# Reading a minibinder's interface, swap by swap

The target was a YhcH/YjgK/YiaL family protein from a Planctomycetota bacterium.

Target sequence: MILSTLADAHRSAGLHPLFPTVFAWLAAPPALPDGRHALAGDQLAVIVESGVTLPRSAKRLESHRRFIDIQVAVAGGEVMDWAPLAGLAEHTPYHAERDVGFWHDPSNLASVQVRPGWFTIFWPEDAHRPGLHLGSDPAAYRKLVFKIAI

Starting minibinder: SELAEDLKKGMKEIRQIPNKEEKLKRFGELLDKLAKKYPDEVPEIVNDGSDKPKDAAEIFELMVEFYQEIQESR

The predicted pose of the binder on its target:
């Protein structure tokens, strides 16, 4: 997994053939409504999400098999939990149509805060739980979730 | 669904609280309580960002609308 800022995005651009396209798009993002938008056929999409943070008890660690996530904070903030996928106990089997599986929490996991202008990158080996409260109170956020084909 | 009914009931109770900061605190507590009461439903509803089933999308939107209602309260 990667946590970085848009100012340093060039350091991540070489990790996938479509990452330069994602970061170029972010330099001049068009105004888009909430929802999923194809950017390059079935290989690249962006999801525009305006939501409210949730307690950790309301979410499970999730993983994806077909796509890489680049999650970019636009407004508000969130906490994301992370753990390596290897060795996690399966909670919900992988669902091919949704490209998602869910996992029980391990004894140890990492947590990071993500602020506007920061981004995370999650590969299929990165189990993650985004959209959590910074404290105990719900807060609004807006973010971009890029789905990049493996 | 029982989850949607419990969520709406909790929201109705929270509306009676005059203090905005206390409303937000109680909303967070409501979400935590419902996640524990419905451990197989709430995580499925809220973890699927872009491709939410229609019922899950409706519950997610209720949460967003209620947050906005709290922020606009007097």

All the structures and effects described here were predicted by computation, and none was measured.

## Helices 2 and 3 and the adjoining loop

The starting design served as the first template, the design that each variant was built on and compared with. For p.Leu24Trp + p.Asn47Lys, the predicted effect was strongly negative. Binder Leu24, in helix 2, had rested against target Asp137, while loop residue Asn47 had touched target Lys59 and Phe102 and hydrogen-bonded to the Arg60 backbone. The variant could not be placed reliably on the target, so its contacts offered no explanation.

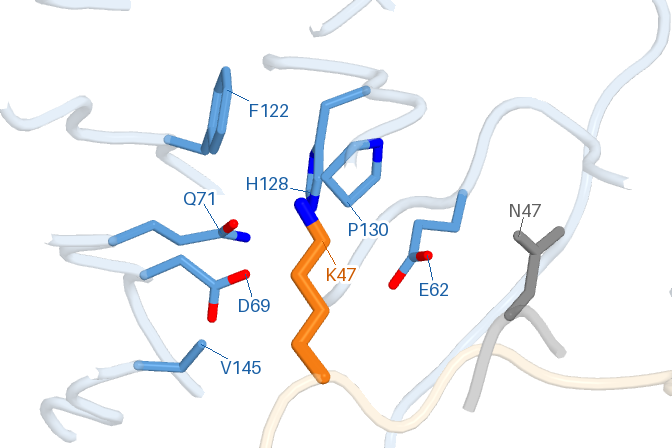
The p.Asn47Lys swap, overlaid on the template's pose near target Glu62, Asp69 and Gln71, with the old side chain gray, the new one orange and target residues blue. Here and below, any dashes link polar atoms that lie close in one sampled model; a bond that most other predictions lack is treated as absent in the text.

The pair p.Leu24Tyr + p.Pro43Lys also had a strongly negative predicted effect. The binder's Pro43, in helix 3, had sat against target Ala58 and Arg60, and again no trustworthy pose emerged. Both variants put a large ring at binder position 24, which may have fitted poorly, but neither tested that change alone.

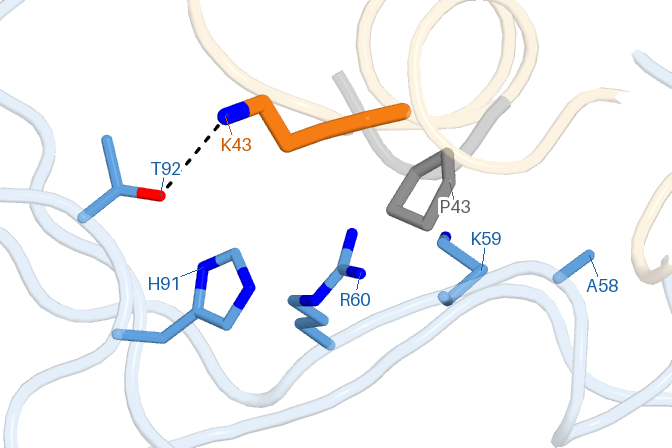
The p.Pro43Lys swap beside target Ala58, Lys59 and Arg60.

With p.Ala35Leu, the prediction turned sharply negative. This small helix 2 alanine had nestled against target Ser57 and Ala58, whereas leucine only grazed target Arg60. The binder shifted, gaining some contacts through helix 3 and the loop but losing helix 2's contacts with target Pro55 and Pro138. There was probably too little room for the larger side chain.

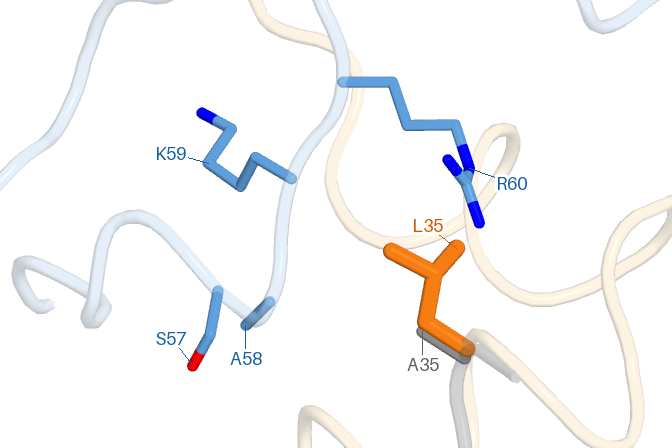
The p.Ala35Leu swap near target Ser57, Ala58 and Arg60, with the old binder overlaid on the new pose.

In helix 3, p.Val46Ser had a positive predicted effect and became the template. Valine had leaned on target Leu54 and Ala58, while serine only brushed target Glu62, Arg98 and Phe102. Binder Asn47 lost contacts, but binder Lys36, Pro53 and Met63 now met target Ser57, Arg98 and Leu54, respectively. The benefit may have come from a smaller, polar side chain letting the interface resettle.

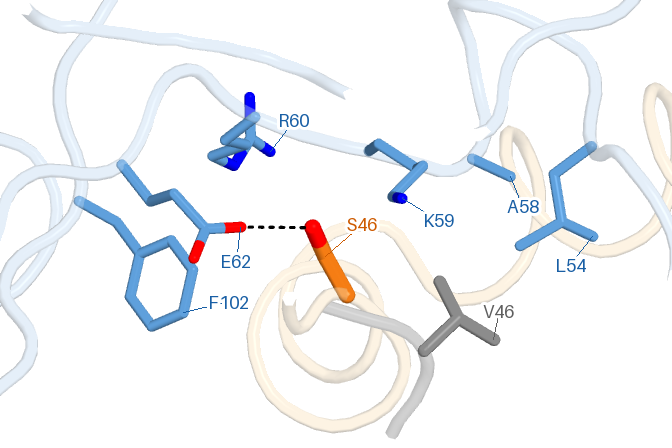
The p.Val46Ser swap among target Leu54, Ala58, Glu62 and Phe102.

## Across the helical face

The predicted effect of p.Glu44Leu + p.Phe60Trp was neutral, so the template stayed. Leucine gave up binder Glu44's salt bridge to target Arg98. In helix 4, tryptophan touched only Gly51 of the target strand, where phenylalanine had also covered Glu49 and Ser50. A hydrogen bond gained between binder Tyr67 and the backbone of target Ala140 may have offset those losses.

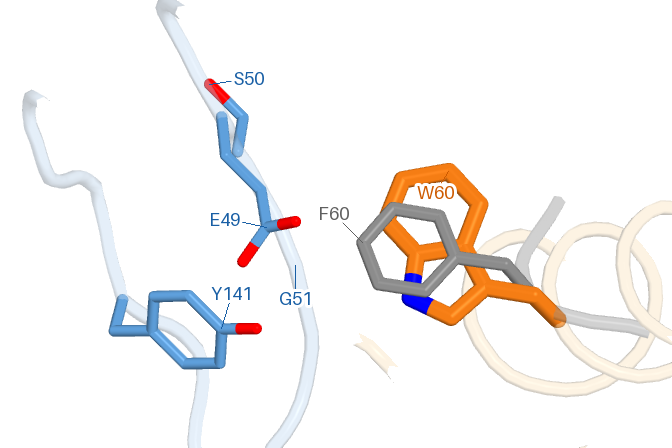
The p.Phe60Trp swap beside target Glu49, Ser50 and Gly51.

Also in helix 4, p.Ala56Glu left the prediction essentially unchanged. Alanine had made no lasting contact, and glutamate formed a salt bridge with target Arg98. Charge pairs at a protein surface often add little, because both partners already interact well with water, and that may have applied here.

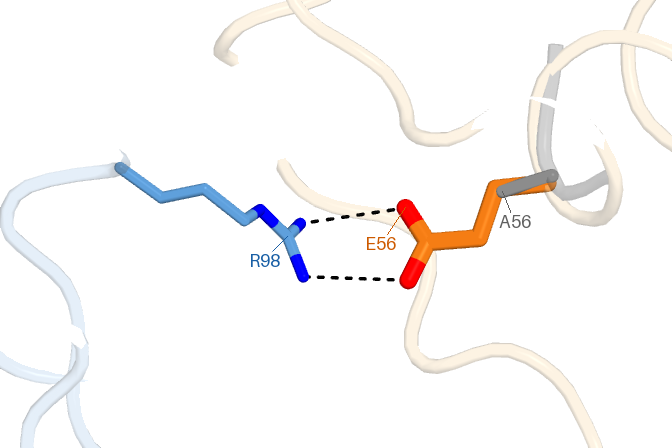
The p.Ala56Glu swap with target Arg98.

For p.Lys25Leu + p.Pro43Val, the predicted effect was negative. Binder position 25 stayed at the fringe, near target Asp137. Binder Pro43 had no steady partner in this template, and valine reached target Arg60 and Phe102. The added contacts did not explain the decline, and neither swap could be singled out.

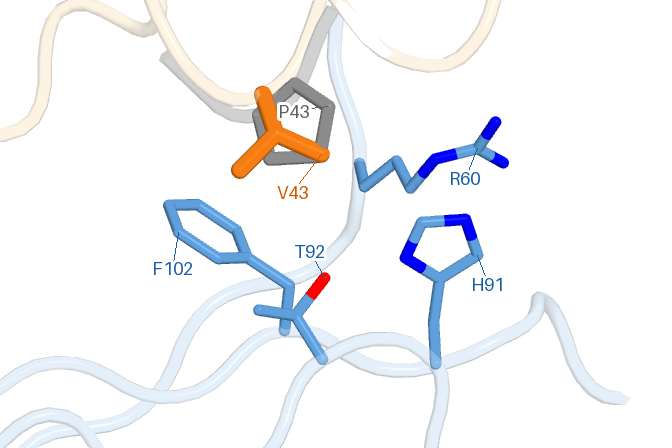
The p.Pro43Val swap near target Arg60 and Phe102.

Trimming a helix 2 side chain with p.Leu24Ala had a strongly negative predicted effect. Leucine had only skimmed target Asp137 and Pro138, and alanine kept a faint touch on the latter. Farther along the helix, however, binder Ala35 and Lys36 both lost target Ser57. This suggested that Leu24 helped to position its helix, mattering more than its own light contacts implied.

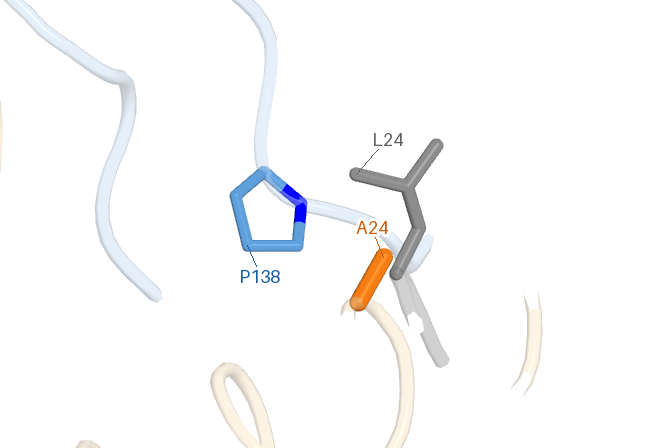
The p.Leu24Ala swap beside target Pro138.

The variant p.Pro43Gln + p.Phe60Gln came out positive in the prediction, and both swaps joined Ser46 in the template. Binder Gln43 lay against target Lys59 and Phe102 and hydrogen-bonded to the Arg60 backbone. Binder Gln60 kept phenylalanine's contacts with target Glu49, Ser50 and Gly51, adding a hydrogen bond to Glu49. Binder Ser46 also gained a hydrogen bond to target Lys59, although helix 2 lost contacts with target Pro55 and Ser57. Glutamine can both pack and hydrogen-bond, which plausibly suited these partly polar surfaces, but each swap's share was unknown.

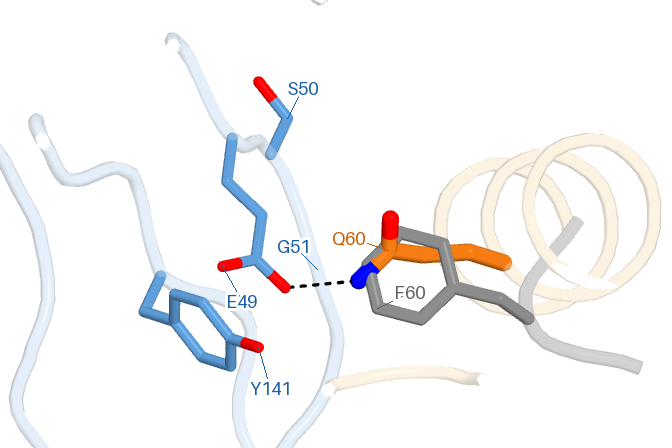
The p.Phe60Gln swap against target Glu49, Ser50 and Gly51.

## Around target Pro138 and Arg98

A negative predicted effect followed p.Phe27Gln + p.Asp48Asn. Glutamine at binder position 27 still met target Pro138. In the binder loop, Asp48 had formed a salt bridge with target Lys147 and hydrogen bonds with His64, Gln71 and His128, despite lying near the target's acidic Glu62 and Asp69. Asparagine held none of these contacts. Their loss, the missing aromatic ring, or both could have been responsible.

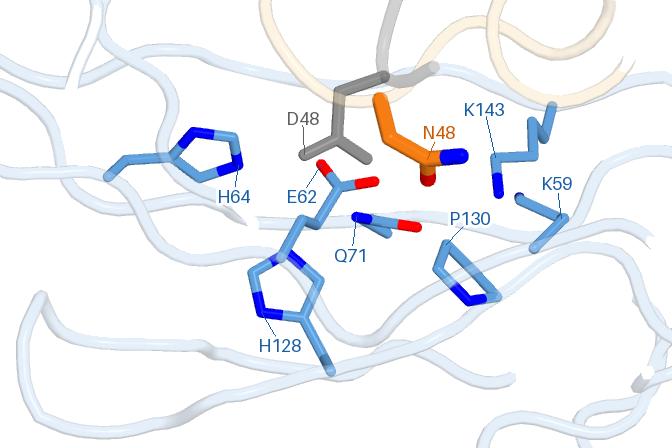
The p.Asp48Asn swap among target Glu62, His64, Gln71 and His128.

On its own, p.Glu44Asn was predicted to be neutral. The salt bridge to target Arg98 became a hydrogen bond, suggesting that binder position 44 did not need a negative charge.

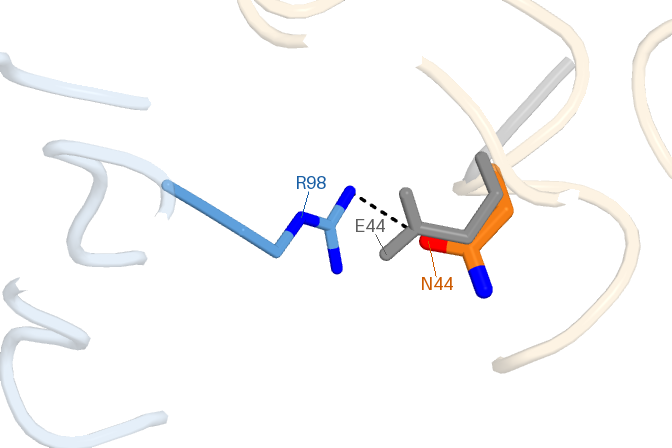
The p.Glu44Asn swap next to target Arg98.

Together, p.Phe27Ile + p.Glu44Ile had a strongly negative predicted effect. Binder Ile27 still touched target Pro138, but neighbouring binder Leu31 no longer did. Binder Ile44 made only glancing contact with target Arg98 in place of the salt bridge. Since earlier variants had tolerated losing that bridge, position 27 was the likelier cause, though this pair could not prove it.

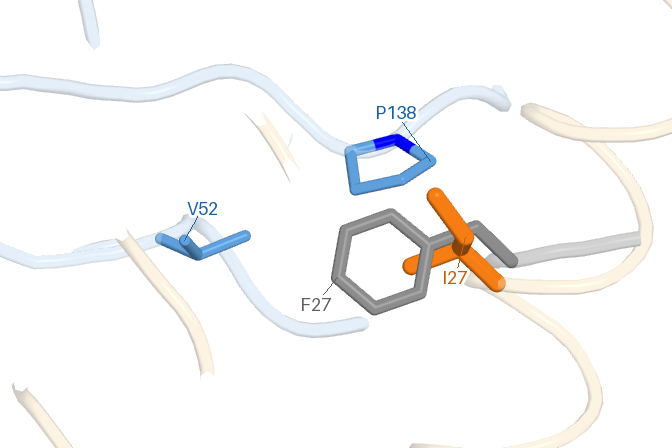
The p.Phe27Ile swap near target Val52 and Pro138.

The prediction for p.Ser50Glu + p.Ala56Glu was level with the template. Binder Ser50 had only brushed target Arg98, whereas glutamate there packed against it, made backbone hydrogen bonds with it and formed a salt bridge with target Arg36. Binder Glu56 found no stable partner, and binder Asp48 lost its hydrogen bond to target His64. Once more, an extra charge pair came with no net gain.

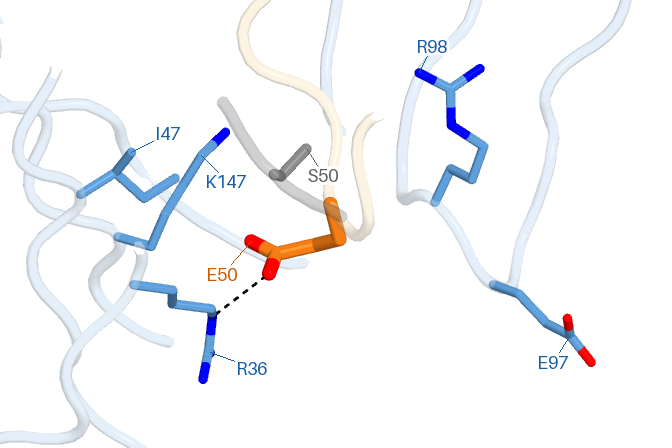
The p.Ser50Glu swap with target Arg36 and Arg98.

## The patch beside target Val52

Lengthening a helix 4 side chain with p.Val64Leu had no appreciable predicted effect. Valine had touched target Gly51, and leucine instead reached the flanking Ser50 and Val52. Meanwhile, binder Gln60 lost its packing on target Glu49 and Ser50, in what looked like an even trade.

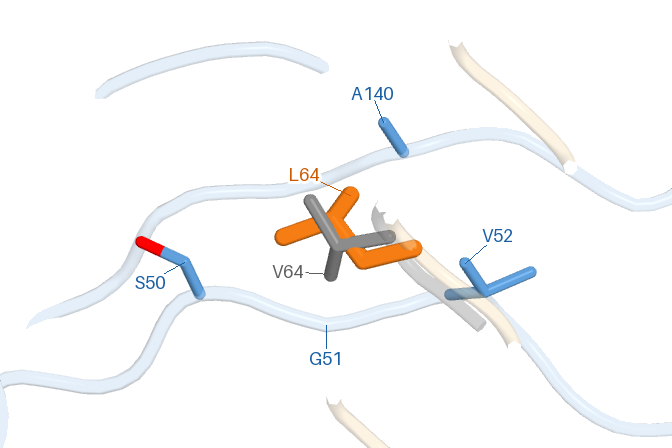
The p.Val64Leu swap along target Ser50, Gly51 and Val52.

The single swap p.Phe27Asn was strongly negative in the prediction. Phenylalanine had rested on target Pro138, which asparagine scarcely reached. Aromatic rings pack well against proline, and every variant that removed this one fared worse, even when the replacement kept contact. A broad, flat, nonpolar side chain therefore seemed important here.

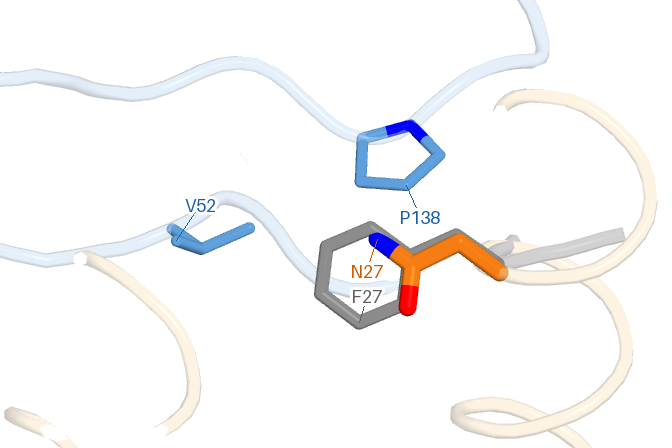
The p.Phe27Asn swap beside target Val52 and Pro138.

## The loop between helices 3 and 4

For p.Asn47Ser, the predicted effect was neutral. Asparagine had lightly touched target Glu62, Arg98, Val100 and Phe102, while serine settled against Phe102. Binder Ser50 gained a hydrogen bond to target Arg36, and binder Gln43 lost its packing on target Lys59. These small changes apparently balanced out.

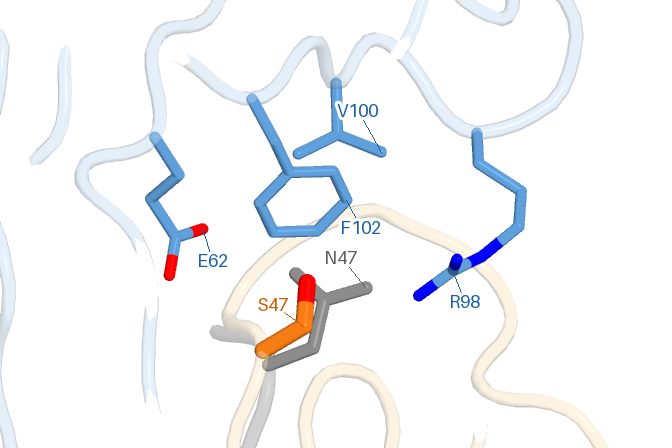
The p.Asn47Ser swap among target Glu62, Arg98, Val100 and Phe102.

The adjacent swaps p.Asp48Thr + p.Gly49Phe had a positive predicted effect and were kept. Threonine exchanged aspartate's polar network for packing on target Ile47, Glu49 and Val145, and removed a negative charge from beside target Glu62 and Asp69. Glycine had hardly reached target Ile47, whereas phenylalanine lay against target Glu62, His64, Arg98, Val100 and Phe102. Less charge repulsion and a better-filled surface could both have helped, but neither swap was tested alone.

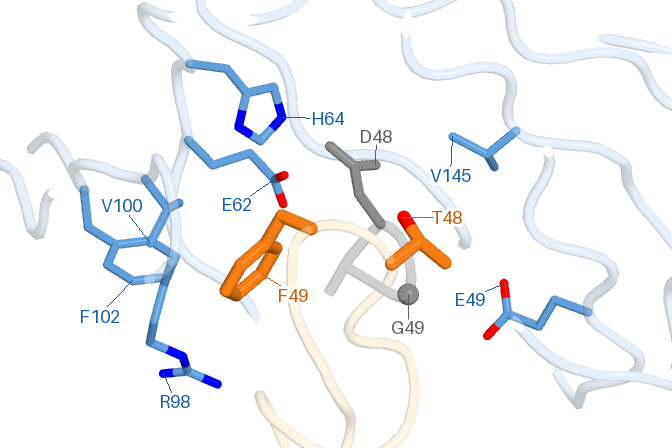
The p.Asp48Thr + p.Gly49Phe swaps with target Glu49, Glu62, His64, Arg98, Val100, Phe102 and Val145.

## The interface as a whole

The best design carried p.Pro43Gln + p.Val46Ser + p.Asp48Thr + p.Gly49Phe + p.Phe60Gln. Relative to the start, the combined predicted effect was strongly positive, and the interface was modelled with confidence.

Final minibinder: SELAEDLKKGMKEIRQIPNKEEKLKRFGELLDKLAKKYPDEVQEISNTFSDKPKDAAEIQELMVEFYQEIQESR

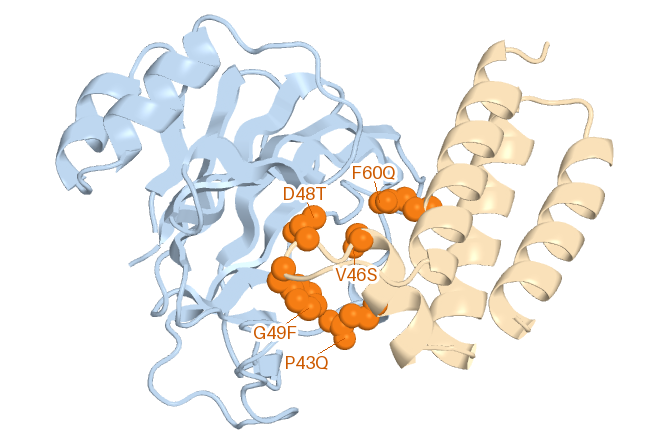
The final complex, with the target pale blue, the binder pale orange and side chains that differ from the start as orange spheres.

On binder helix 2, the predictions favored keeping a close nonpolar fit: leucine at 24 and an aromatic ring at 27, joined by Leu31 around target Pro138, and a small alanine at 35 against target Ala58.

On helices 3 and 4, they favored uncharged polar side chains at three sites. Serine at binder position 46 ended up hydrogen-bonded to target Lys59, and the jointly introduced glutamines at 43 and 60 met target Phe102 and Glu49, respectively. Binder Met63, Val64 and Tyr67 supplied further packing across target Gly51, Val52, Ala139 and Ala140. In the binder loop, the preferred pairing was a compact, uncharged threonine at 48 with phenylalanine at 49, its ring set among target His64, Val100 and Phe102.

The predictions argued against shrinking binder Leu24, enlarging Ala35 or removing the ring of Phe27, and less certainly against bulky aromatics at 24. Extra salt bridges to target Arg36 or Arg98 brought no clear advantage, and the one made by binder Glu44 could give way to a hydrogen bond at little predicted cost.